# Editing a nanobody against an EthD domain-containing protein from Apiospora

This site on the Apiospora EthD domain-containing protein posed a mixed chemical problem. Nonpolar side chains on helices and a strand lay among lysines and acidic residues, so a binder had to cover greasy surface without burying unpartnered charges.

Target sequence: MAPTIVNVMYPAAASADFNMDYYLSKHMPLVQKNWGPHGLESWTVGVLDKETSGHHVQAVLVFKDAEGFKTAVAEDKEVMPDVANFTATKPSIWIGGVAGAWKA

Starting nanobody: EVQLVESGGGLVQPGGSLRLSCAASGFTSDYLSDSWVRQAPGKGLEWVATIDHDDGSTDYVDSVKGRFTISRDNAKKSLYLQMNSLRAEDTAVYYCAKTLSLVFNSYELYRGQGTLVTVSS

Structure prediction before any mutation:
């Protein structure tokens, strides 16, 4: 079965209040702690050119499979409520299957 | 283990009413919205109604507005669909679903087994 890719995208408007230090030092470790047992295998956070992309921050999560992602979300008590601690802006989320990958 | 169980379907004449129920168990997140979707015979899935997890706002497909009401009882972990002024085209299997409501889309995480509603004279 293909791994599941989850793209979490914060729109350009989030640049007004997005606390990147909190996101990287608190939120993403919380995601890793709580969703790692459900098959979260990696995360990568990028800061996007907001004028050309329409977005400020992208987080790319890879789960072992879709069922792990679904369980992580269904049982989540800590990750989703933590969003208010680094931004007032709701993200967009796109979910799909990994069709290929390479890493040096 | 998560579970969604629909009930309350049956045979009803046009103009009649039915109330569907959905019992949810095993969901510990407070950040999932609740939806009803339906599948008429030989057709694809059609979204019917959603109640938002955050503010409880509701939204409906145009064909049921004014006739159907979605509601939720958080203490009983139950979702309801009150269906009034039923029409033949409302005949379908009705499913409750847990959805992740997003800015530009909704992602269906879980859907129950369904309950059949038949509107026929």
């Amino acid at each position: 079965m293909a791994p599941t890719i989850v793209n979490v995208m914060y729109p350009a408007a989030a640049s007004a209040d997005f606390n990147m230090d909190y996101y990287l030092s608190k939120h993403m470790p919380l995601v890793q702690k709580n969703w790692g047992p459900h098959g979260l295998e990696s995360w990568t956070v990028g800061v996007l050119d907001k004028e050309t992309s329409g977005h400020h921050v992208q987080a790319v999560l890879v789960f072992k499979d879709a069922e792990g992602f679904k369980t992580a979300v269904a049982e989540d008590k800590e990750v989703m409520p933590d969003v208010a601690n680094f931004t007032a802006t709701k993200p967009s989320i796109w979910i799909g299957g990994v069709a290929g990958a390479w890493k040096a | 283990e998560v579970q969604l169980v629909e009930s309350g379907g049956g045979l009803v004449q046009p103009g009649g009413s039915l109330r569907l129920s959905c019992a949810a168990s095993g969901f510990t997140s407070d950040y999932l919205s609740d939806s009803w979707v339906r599948q008429a015979p030989g057709k694809g899935l059609e979204w019917v109604a959603t109640i938002d997890h955050d503010d409880g706002s509701t939204d409906y497909v145009d064909s049921v507005k004014g006739r159907f009401t979605i509601s939720r009882d958080n203490a009983k972990k139950s979702l309801y669909l009150q269906m009034n002024s039923l029409r033949a085209e409302d005949t379908a299997v009705y499913y409750c679903a847990k959805t992740l409501s997003l800015v530009f889309n909704s992602y269906e995480l879980y859907r129950g087994q369904g309950t059949l509603v038949t509107v026929s004279s």

Nothing here was measured: both structures and binding effects were computational predictions. Numbering runs sequentially along each chain, not by an antibody scheme. Every edit was made in the binder, each round began from the working design (the best so far), and only improvements were carried forward.

## Round 1: isoleucine in place of Val103, tryptophan in place of Tyr107

Predicted affinity declined from the starting design. In CDR3, Val103 had rested against target Lys90, whereas isoleucine found no stable partner. Tryptophan kept tyrosine's contacts with target Phe69 and Ile95, so its extra bulk reached nothing new.

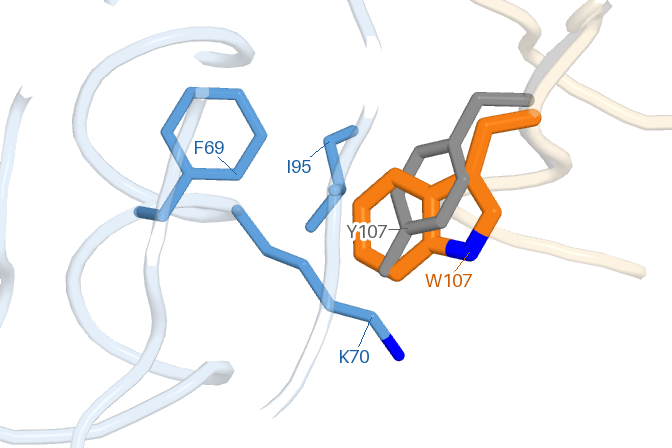
Tryptophan in place of Tyr107 near target Phe69, Lys70 and Ile95, with the old side chain gray, the new orange and the target blue. Throughout, dashed lines are the polar contacts of just the one model drawn; the text follows the consensus of the predictions, so the two can differ.

## Round 2: phenylalanine in place of both Leu100 and Tyr110

The pair made essentially no difference to modelled complex formation. Phe100 added target Val73 and Met80 to an existing Ile93 contact, and Phe110 added target Val73 to Lys70 and Ala74. Perhaps offsetting this, binder Ser29 stopped packing against target Ala74, and binder Tyr107 left target Ile95.

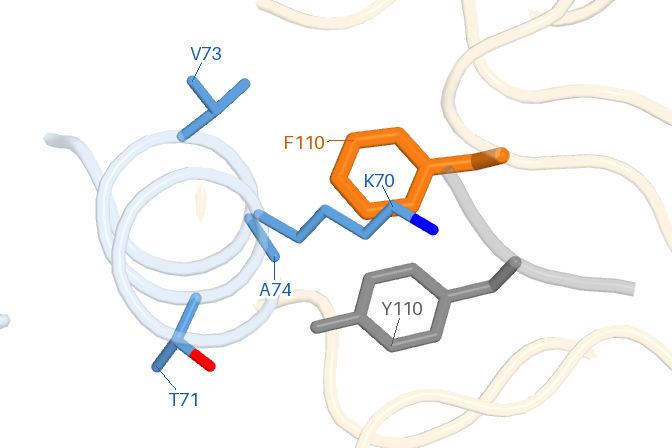
Phenylalanine in place of Tyr110 near target Lys70, Val73 and Ala74.

## Round 3: aspartate in place of Ser29, alanine in place of Tyr110

These edits were a probable improvement in predicted binding, and both were kept. Ser29 in CDR1 had shared a backbone hydrogen bond with target Ala74, and Tyr110 had covered target Lys70 and Ala74. Neither replacement held a contact, and binder Thr28 also lost its backbone bond to Ala74.

However, the nanobody shifted. Its Asp54 formed a salt bridge with target Lys90, its Leu102 reached target Ile95, and its Val103 met target Trp94. Loosening the helix contacts may have allowed a better fit along the strand.

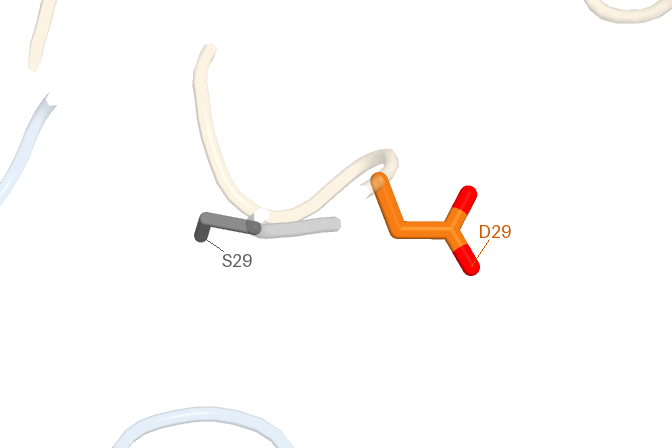
Aspartate in place of Ser29, with the two binders superimposed and no target residue near enough to draw.

## Round 4: isoleucine in place of Leu32, tryptophan in place of Tyr107

Predicted affinity fell far below that of the new working design. Leu32 had only grazed target Val73 and Ala74, while Tyr107 had lain against target Phe69, Lys70 and Ile95. The variant could not be placed reliably, so crowding by tryptophan was only a possibility.

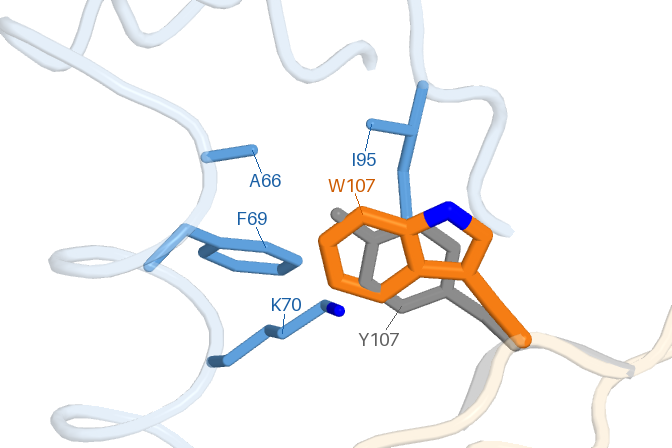
Tryptophan in place of Tyr107 near target Ala66, Phe69, Lys70 and Ile95.

## Round 5: lysine in place of Gly26, phenylalanine in place of Leu109

The computed consequence was a large loss in complex formation, with no dependable pose. Gly26's backbone had hydrogen-bonded to target Lys77, and Leu109 had covered target Lys70 and Val73. Lysine may have introduced repulsion, or the rigid ring may have fitted poorly against the helix.

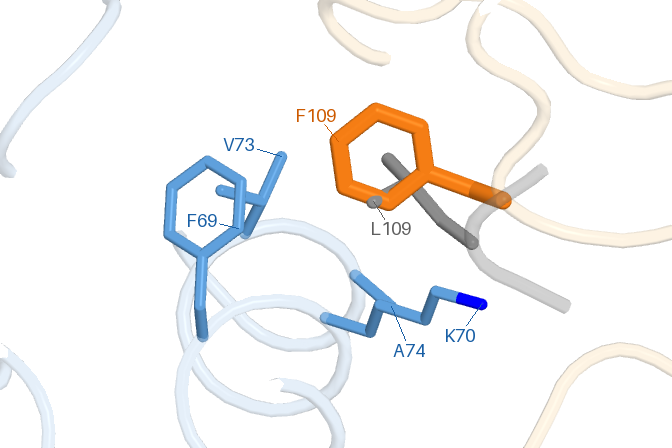
Phenylalanine in place of Leu109 near target Phe69, Lys70, Val73 and Ala74.

## Round 6: serine in place of Tyr31, tyrosine in place of Ala110

Severe impairment was predicted, and the binding geometry became uncertain. Tyr31 had leaned on target Met80 and Pro81, while Ala110 had no lasting partner. Small, polar serine was probably a poor cover for that nonpolar patch.

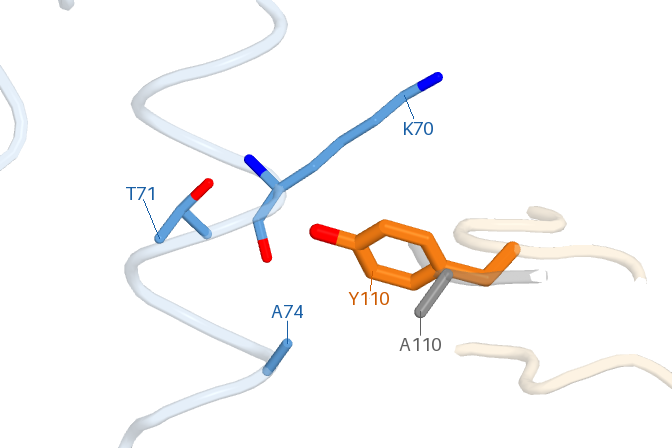
Tyrosine in place of Ala110 near target Lys70, Thr71 and Ala74.

## Round 7: proline in place of Tyr31, valine in place of Leu102

Expected affinity hardly departed from the working design. Proline retained target Met80 but not Pro81, and valine, like leucine, touched target Ile93 and Ile95. Binder Val103 gained a backbone hydrogen bond to Ile93 as binder Leu100 lost its packing there. Smaller nonpolar residues apparently sufficed.

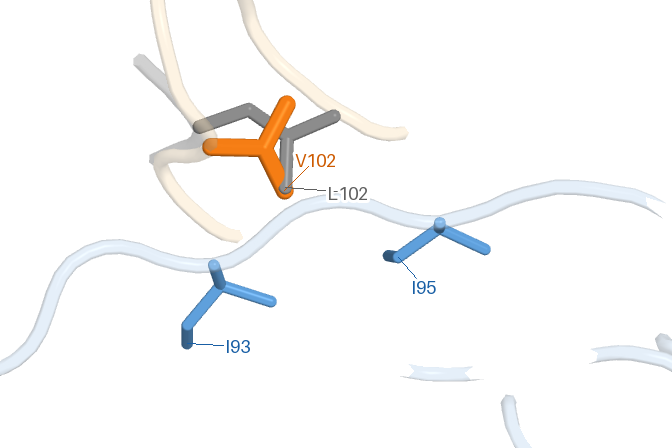
Valine in place of Leu102 near target Ile93 and Ile95.

## Round 8: glycine in place of Leu102, threonine in place of Val103

Modelled complex formation was about unchanged. Glycine traded leucine's packing for a backbone hydrogen bond with target Ile93, and threonine met Ile93 where valine had met target Trp94. Backbone pairing with the strand may have compensated for the missing side chain.

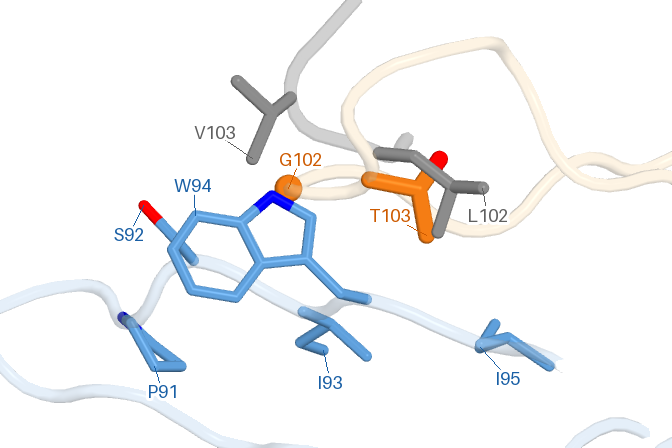
Glycine in place of Leu102 and threonine in place of Val103, along target Pro91 through Ile95.

## Round 9: aspartate in place of Thr28, glutamine in place of Glu108

The prediction was strong impairment, without a trustworthy pose. Thr28 had hydrogen-bonded to the backbone of target Asp76 and touched Lys77, while Glu108 had merely brushed target Lys70. Aspartate may have been repelled by target Glu75 and Asp76.

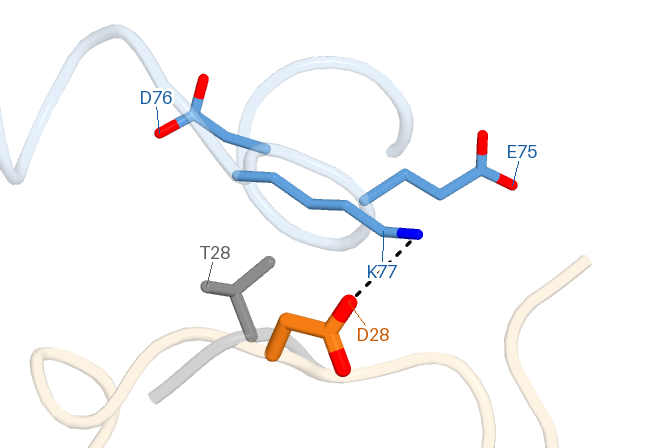
Aspartate in place of Thr28 near target Glu75, Asp76 and Lys77.

## Round 10: tryptophan in place of Asp54, glutamine in place of Leu109

Computed affinity declined steeply, and no convincing complex emerged. Tryptophan could not reproduce the salt bridge from CDR2 to target Lys90, and glutamine put a polar amide where leucine had covered target Lys70 and Val73. Either could have been costly.

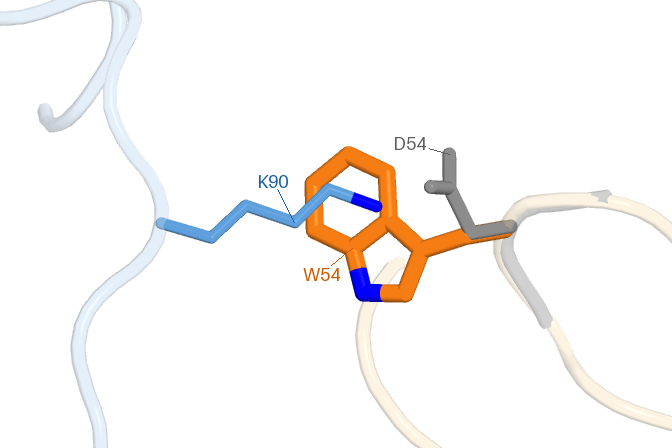
Tryptophan in place of Asp54, overlaid on the earlier pose near target Lys90.

## Round 11: aspartate in place of Gly26, histidine in place of Leu102

Predicted complex formation suffered a large loss, leaving the pose unresolved. Glycine's flexibility may have supported its backbone bond to target Lys77, since both charges tried there accompanied losses. Histidine was also more polar than the leucine that had covered target Ile93 and Ile95.

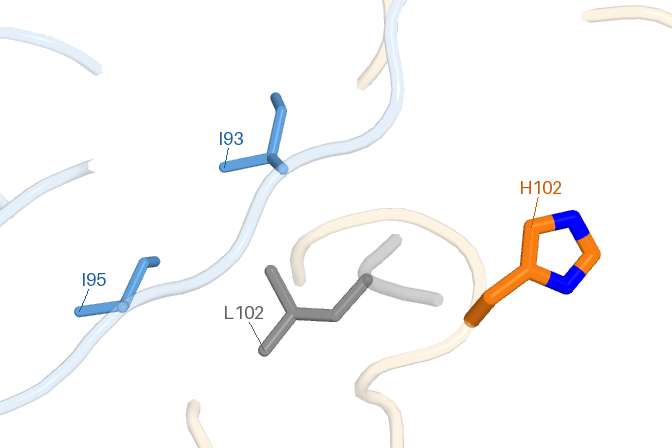
Histidine in place of Leu102, overlaid on the earlier pose near target Ile93 and Ile95.

## Round 12: aspartate in place of Val103, tyrosine in place of Ala110

Modelling indicated severe impairment and gave no reliable placement. Val103 had rested on target Trp94, while Ala110 had held no contact. Stripping water from a carboxylate beside that ring would be expensive, a plausible but untested explanation.

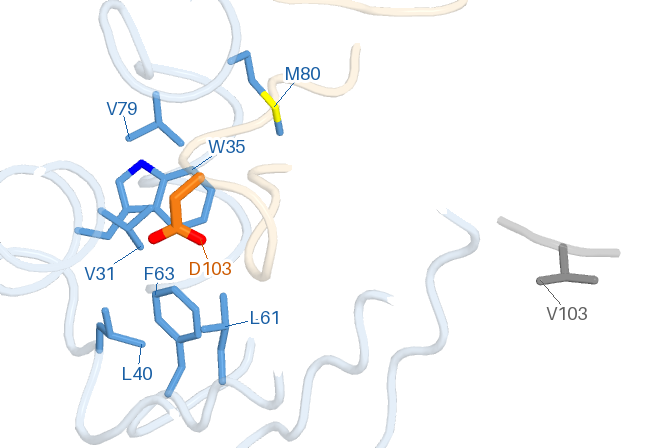
Aspartate in place of Val103, overlaid on the earlier pose, with target residues including Trp35, Phe63 and Met80.

## Round 13: serine in place of Tyr31, aspartate in place of Glu108

Predicted affinity dropped far below the working design, with no credible pose. Serine removed the ring that had covered target Met80 and Pro81, while aspartate shortened a side chain that scarcely reached target Lys70. Together with round 6, this cast suspicion on serine without isolating it.

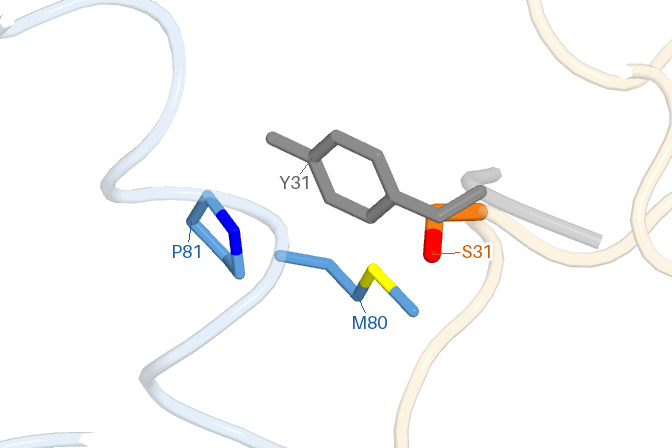
Serine in place of Tyr31 near target Met80 and Pro81.

## Round 14: glutamine in place of Thr28, asparagine in place of Val103, isoleucine in place of Leu109

The result was a gain in modelled complex formation, and all three edits were kept. Asparagine preserved the contact with target Trp94 and added packing and a hydrogen bond at target Ser92, a natural partner for an amide. Isoleucine retained target Lys70 and Val73 and also reached Ala74.

Gln28 gave up threonine's hydrogen bond and only skimmed target Asp76, Lys77 and Pro81, while binder Leu100 eased off target Ile93. The new contacts presumably outweighed these losses, though no single edit could be credited.

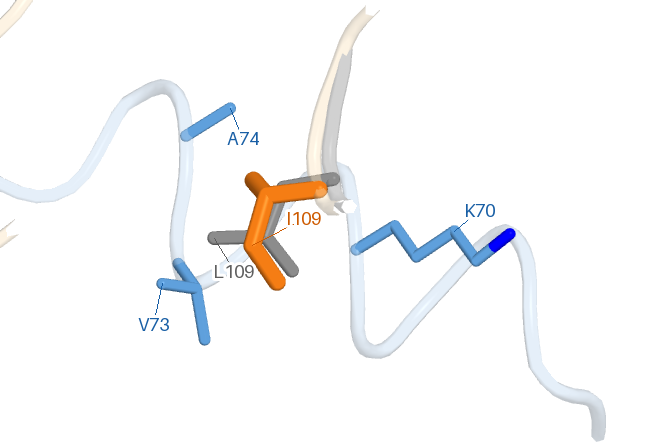
Isoleucine in place of Leu109 near target Lys70, Val73 and Ala74.

## Round 15: leucine in place of Asn103, tyrosine in place of Ala110

Against the updated working design, the prediction was a probable wash. Leucine lost asparagine's contacts with target Ser92 and Trp94, and tyrosine added only a glancing touch on target Ala74. The contacts did not explain this tolerance.

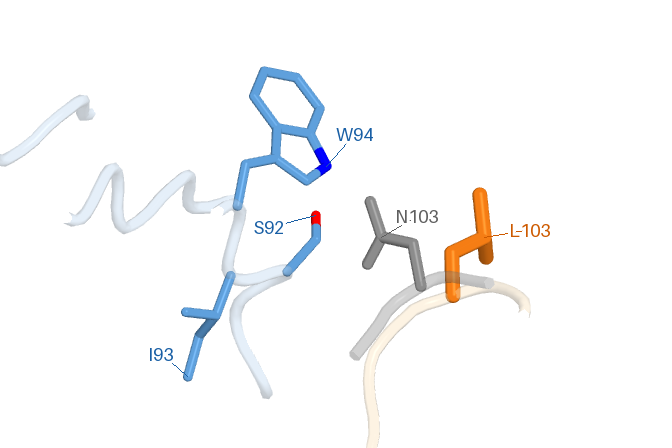
Leucine in place of Asn103 near target Ser92, Ile93 and Trp94.

## Round 16: glutamate in place of Asn103, lysine in place of Glu108

Expected affinity declined sharply, and the nanobody adopted a different pose. Neither new residue held a contact. Glutamate abandoned target Ser92 and Trp94, while lysine reversed a charge that had sat near target Lys70, possibly disfavoring the earlier arrangement.

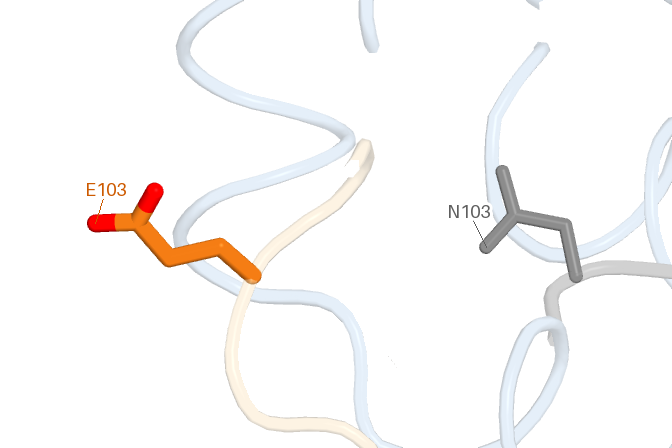
Glutamate in place of Asn103, with the two binders superimposed and no target residue near enough to draw.

## Round 17: arginine in place of both Phe27 and Tyr107, valine in place of Leu102

Computed complex formation showed a large loss, with no settled geometry. Phe27 had covered target Ala74, and Tyr107 target Phe69, Lys70 and Ile95. Because valine had been tolerated in round 7, exchanging rings for positive charges on a lysine-bearing surface seemed the likelier cause.

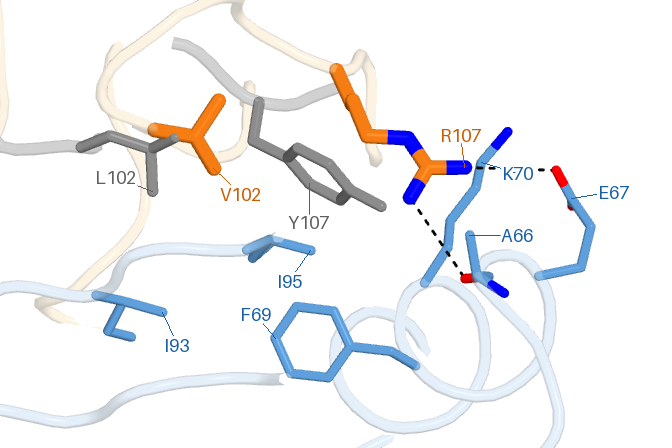
Arginine in place of Tyr107 and valine in place of Leu102, near target Phe69, Lys70, Ile93 and Ile95.

## Round 18: valine in place of Phe27, tyrosine in place of Leu100, serine in place of Asn103

Heavy impairment was predicted. Valine still touched target Ala74, and tyrosine packed against target Met80 and Ile93 where leucine had made only marginal contacts. However, serine lost target Ser92 and Trp94, and binder Gly26 lost its bond to target Lys77. Since round 15 had tolerated losing those strand contacts, disturbance of CDR1 may have mattered more.

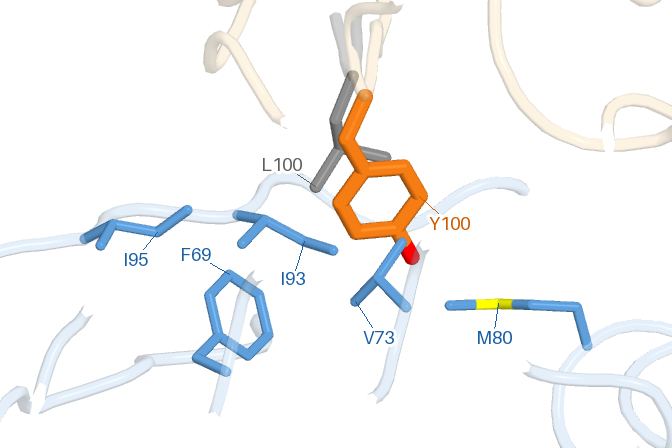
Tyrosine in place of Leu100 near target Phe69, Val73, Met80, Ile93 and Ile95.

## Round 19: tryptophan in place of Tyr31, isoleucine in place of Tyr107

Predicted affinity fell far short of the working design. Tryptophan kept target Met80 and exchanged Pro81 for Val83 and Pro91, while isoleucine lost target Phe69. Binder Gln28, Leu100 and Phe104 gained packing, but binder Phe27 left target Ala74 and the salt bridge to target Lys90 broke. The added packing apparently could not compensate.

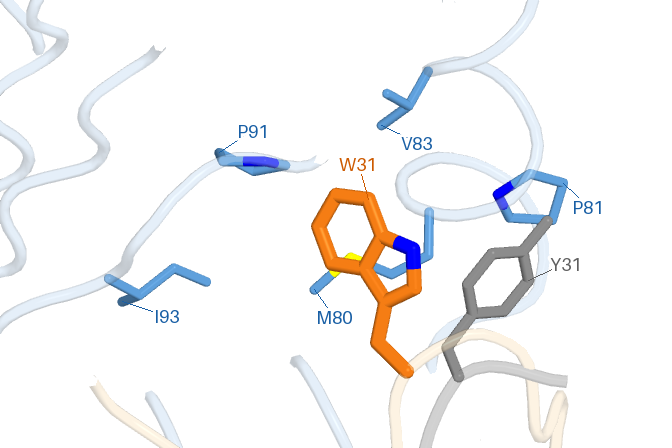
Tryptophan in place of Tyr31 near target Met80, Pro81, Val83 and Pro91.

## The final design and what this target favored

The best design came from round 14 and carried Gln28, Asp29, Asn103, Ile109 and Ala110. Its predicted binding was far better than the starting nanobody's, with moderate confidence in the interface.

Final sequence: EVQLVESGGGLVQPGGSLRLSCAASGFQDDYLSDSWVRQAPGKGLEWVATIDHDDGSTDYVDSVKGRFTISRDNAKKSLYLQMNSLRAEDTAVYYCAKTLSLNFNSYEIARGQGTLVTVSS

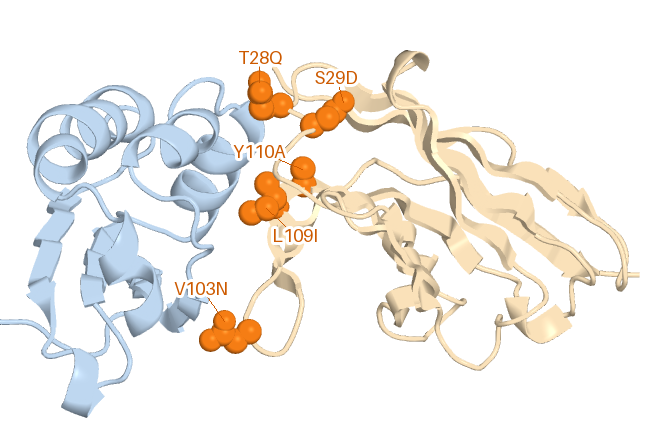
The final complex, with the target pale blue, the binder pale orange and side chains that differ from the start as orange spheres.

The predictions favored nonpolar coverage of the target's helices: binder Phe27 on Ala74, Tyr31 on Met80 and Pro81, and an aliphatic residue at 109 on Lys70 and Val73. Binder Tyr107 spanned helix and strand, and every round that replaced it fared worse. Along the strand, leucine or valine at binder position 102 suited target Ile93 and Ile95, while a neutral residue such as Asn103 suited target Ser92 and Trp94. Binder Gly26 and Asp54 supplied polar anchors to target Lys77 and Lys90.

The predictions disfavored charges at binder positions 26 and 107, acids at 28 and 103, serine at 31, and phenylalanine or glutamine at 109, although each was tried only alongside other edits. Overall, they favored preserving the anchoring rings and polar bonds over adding bulk.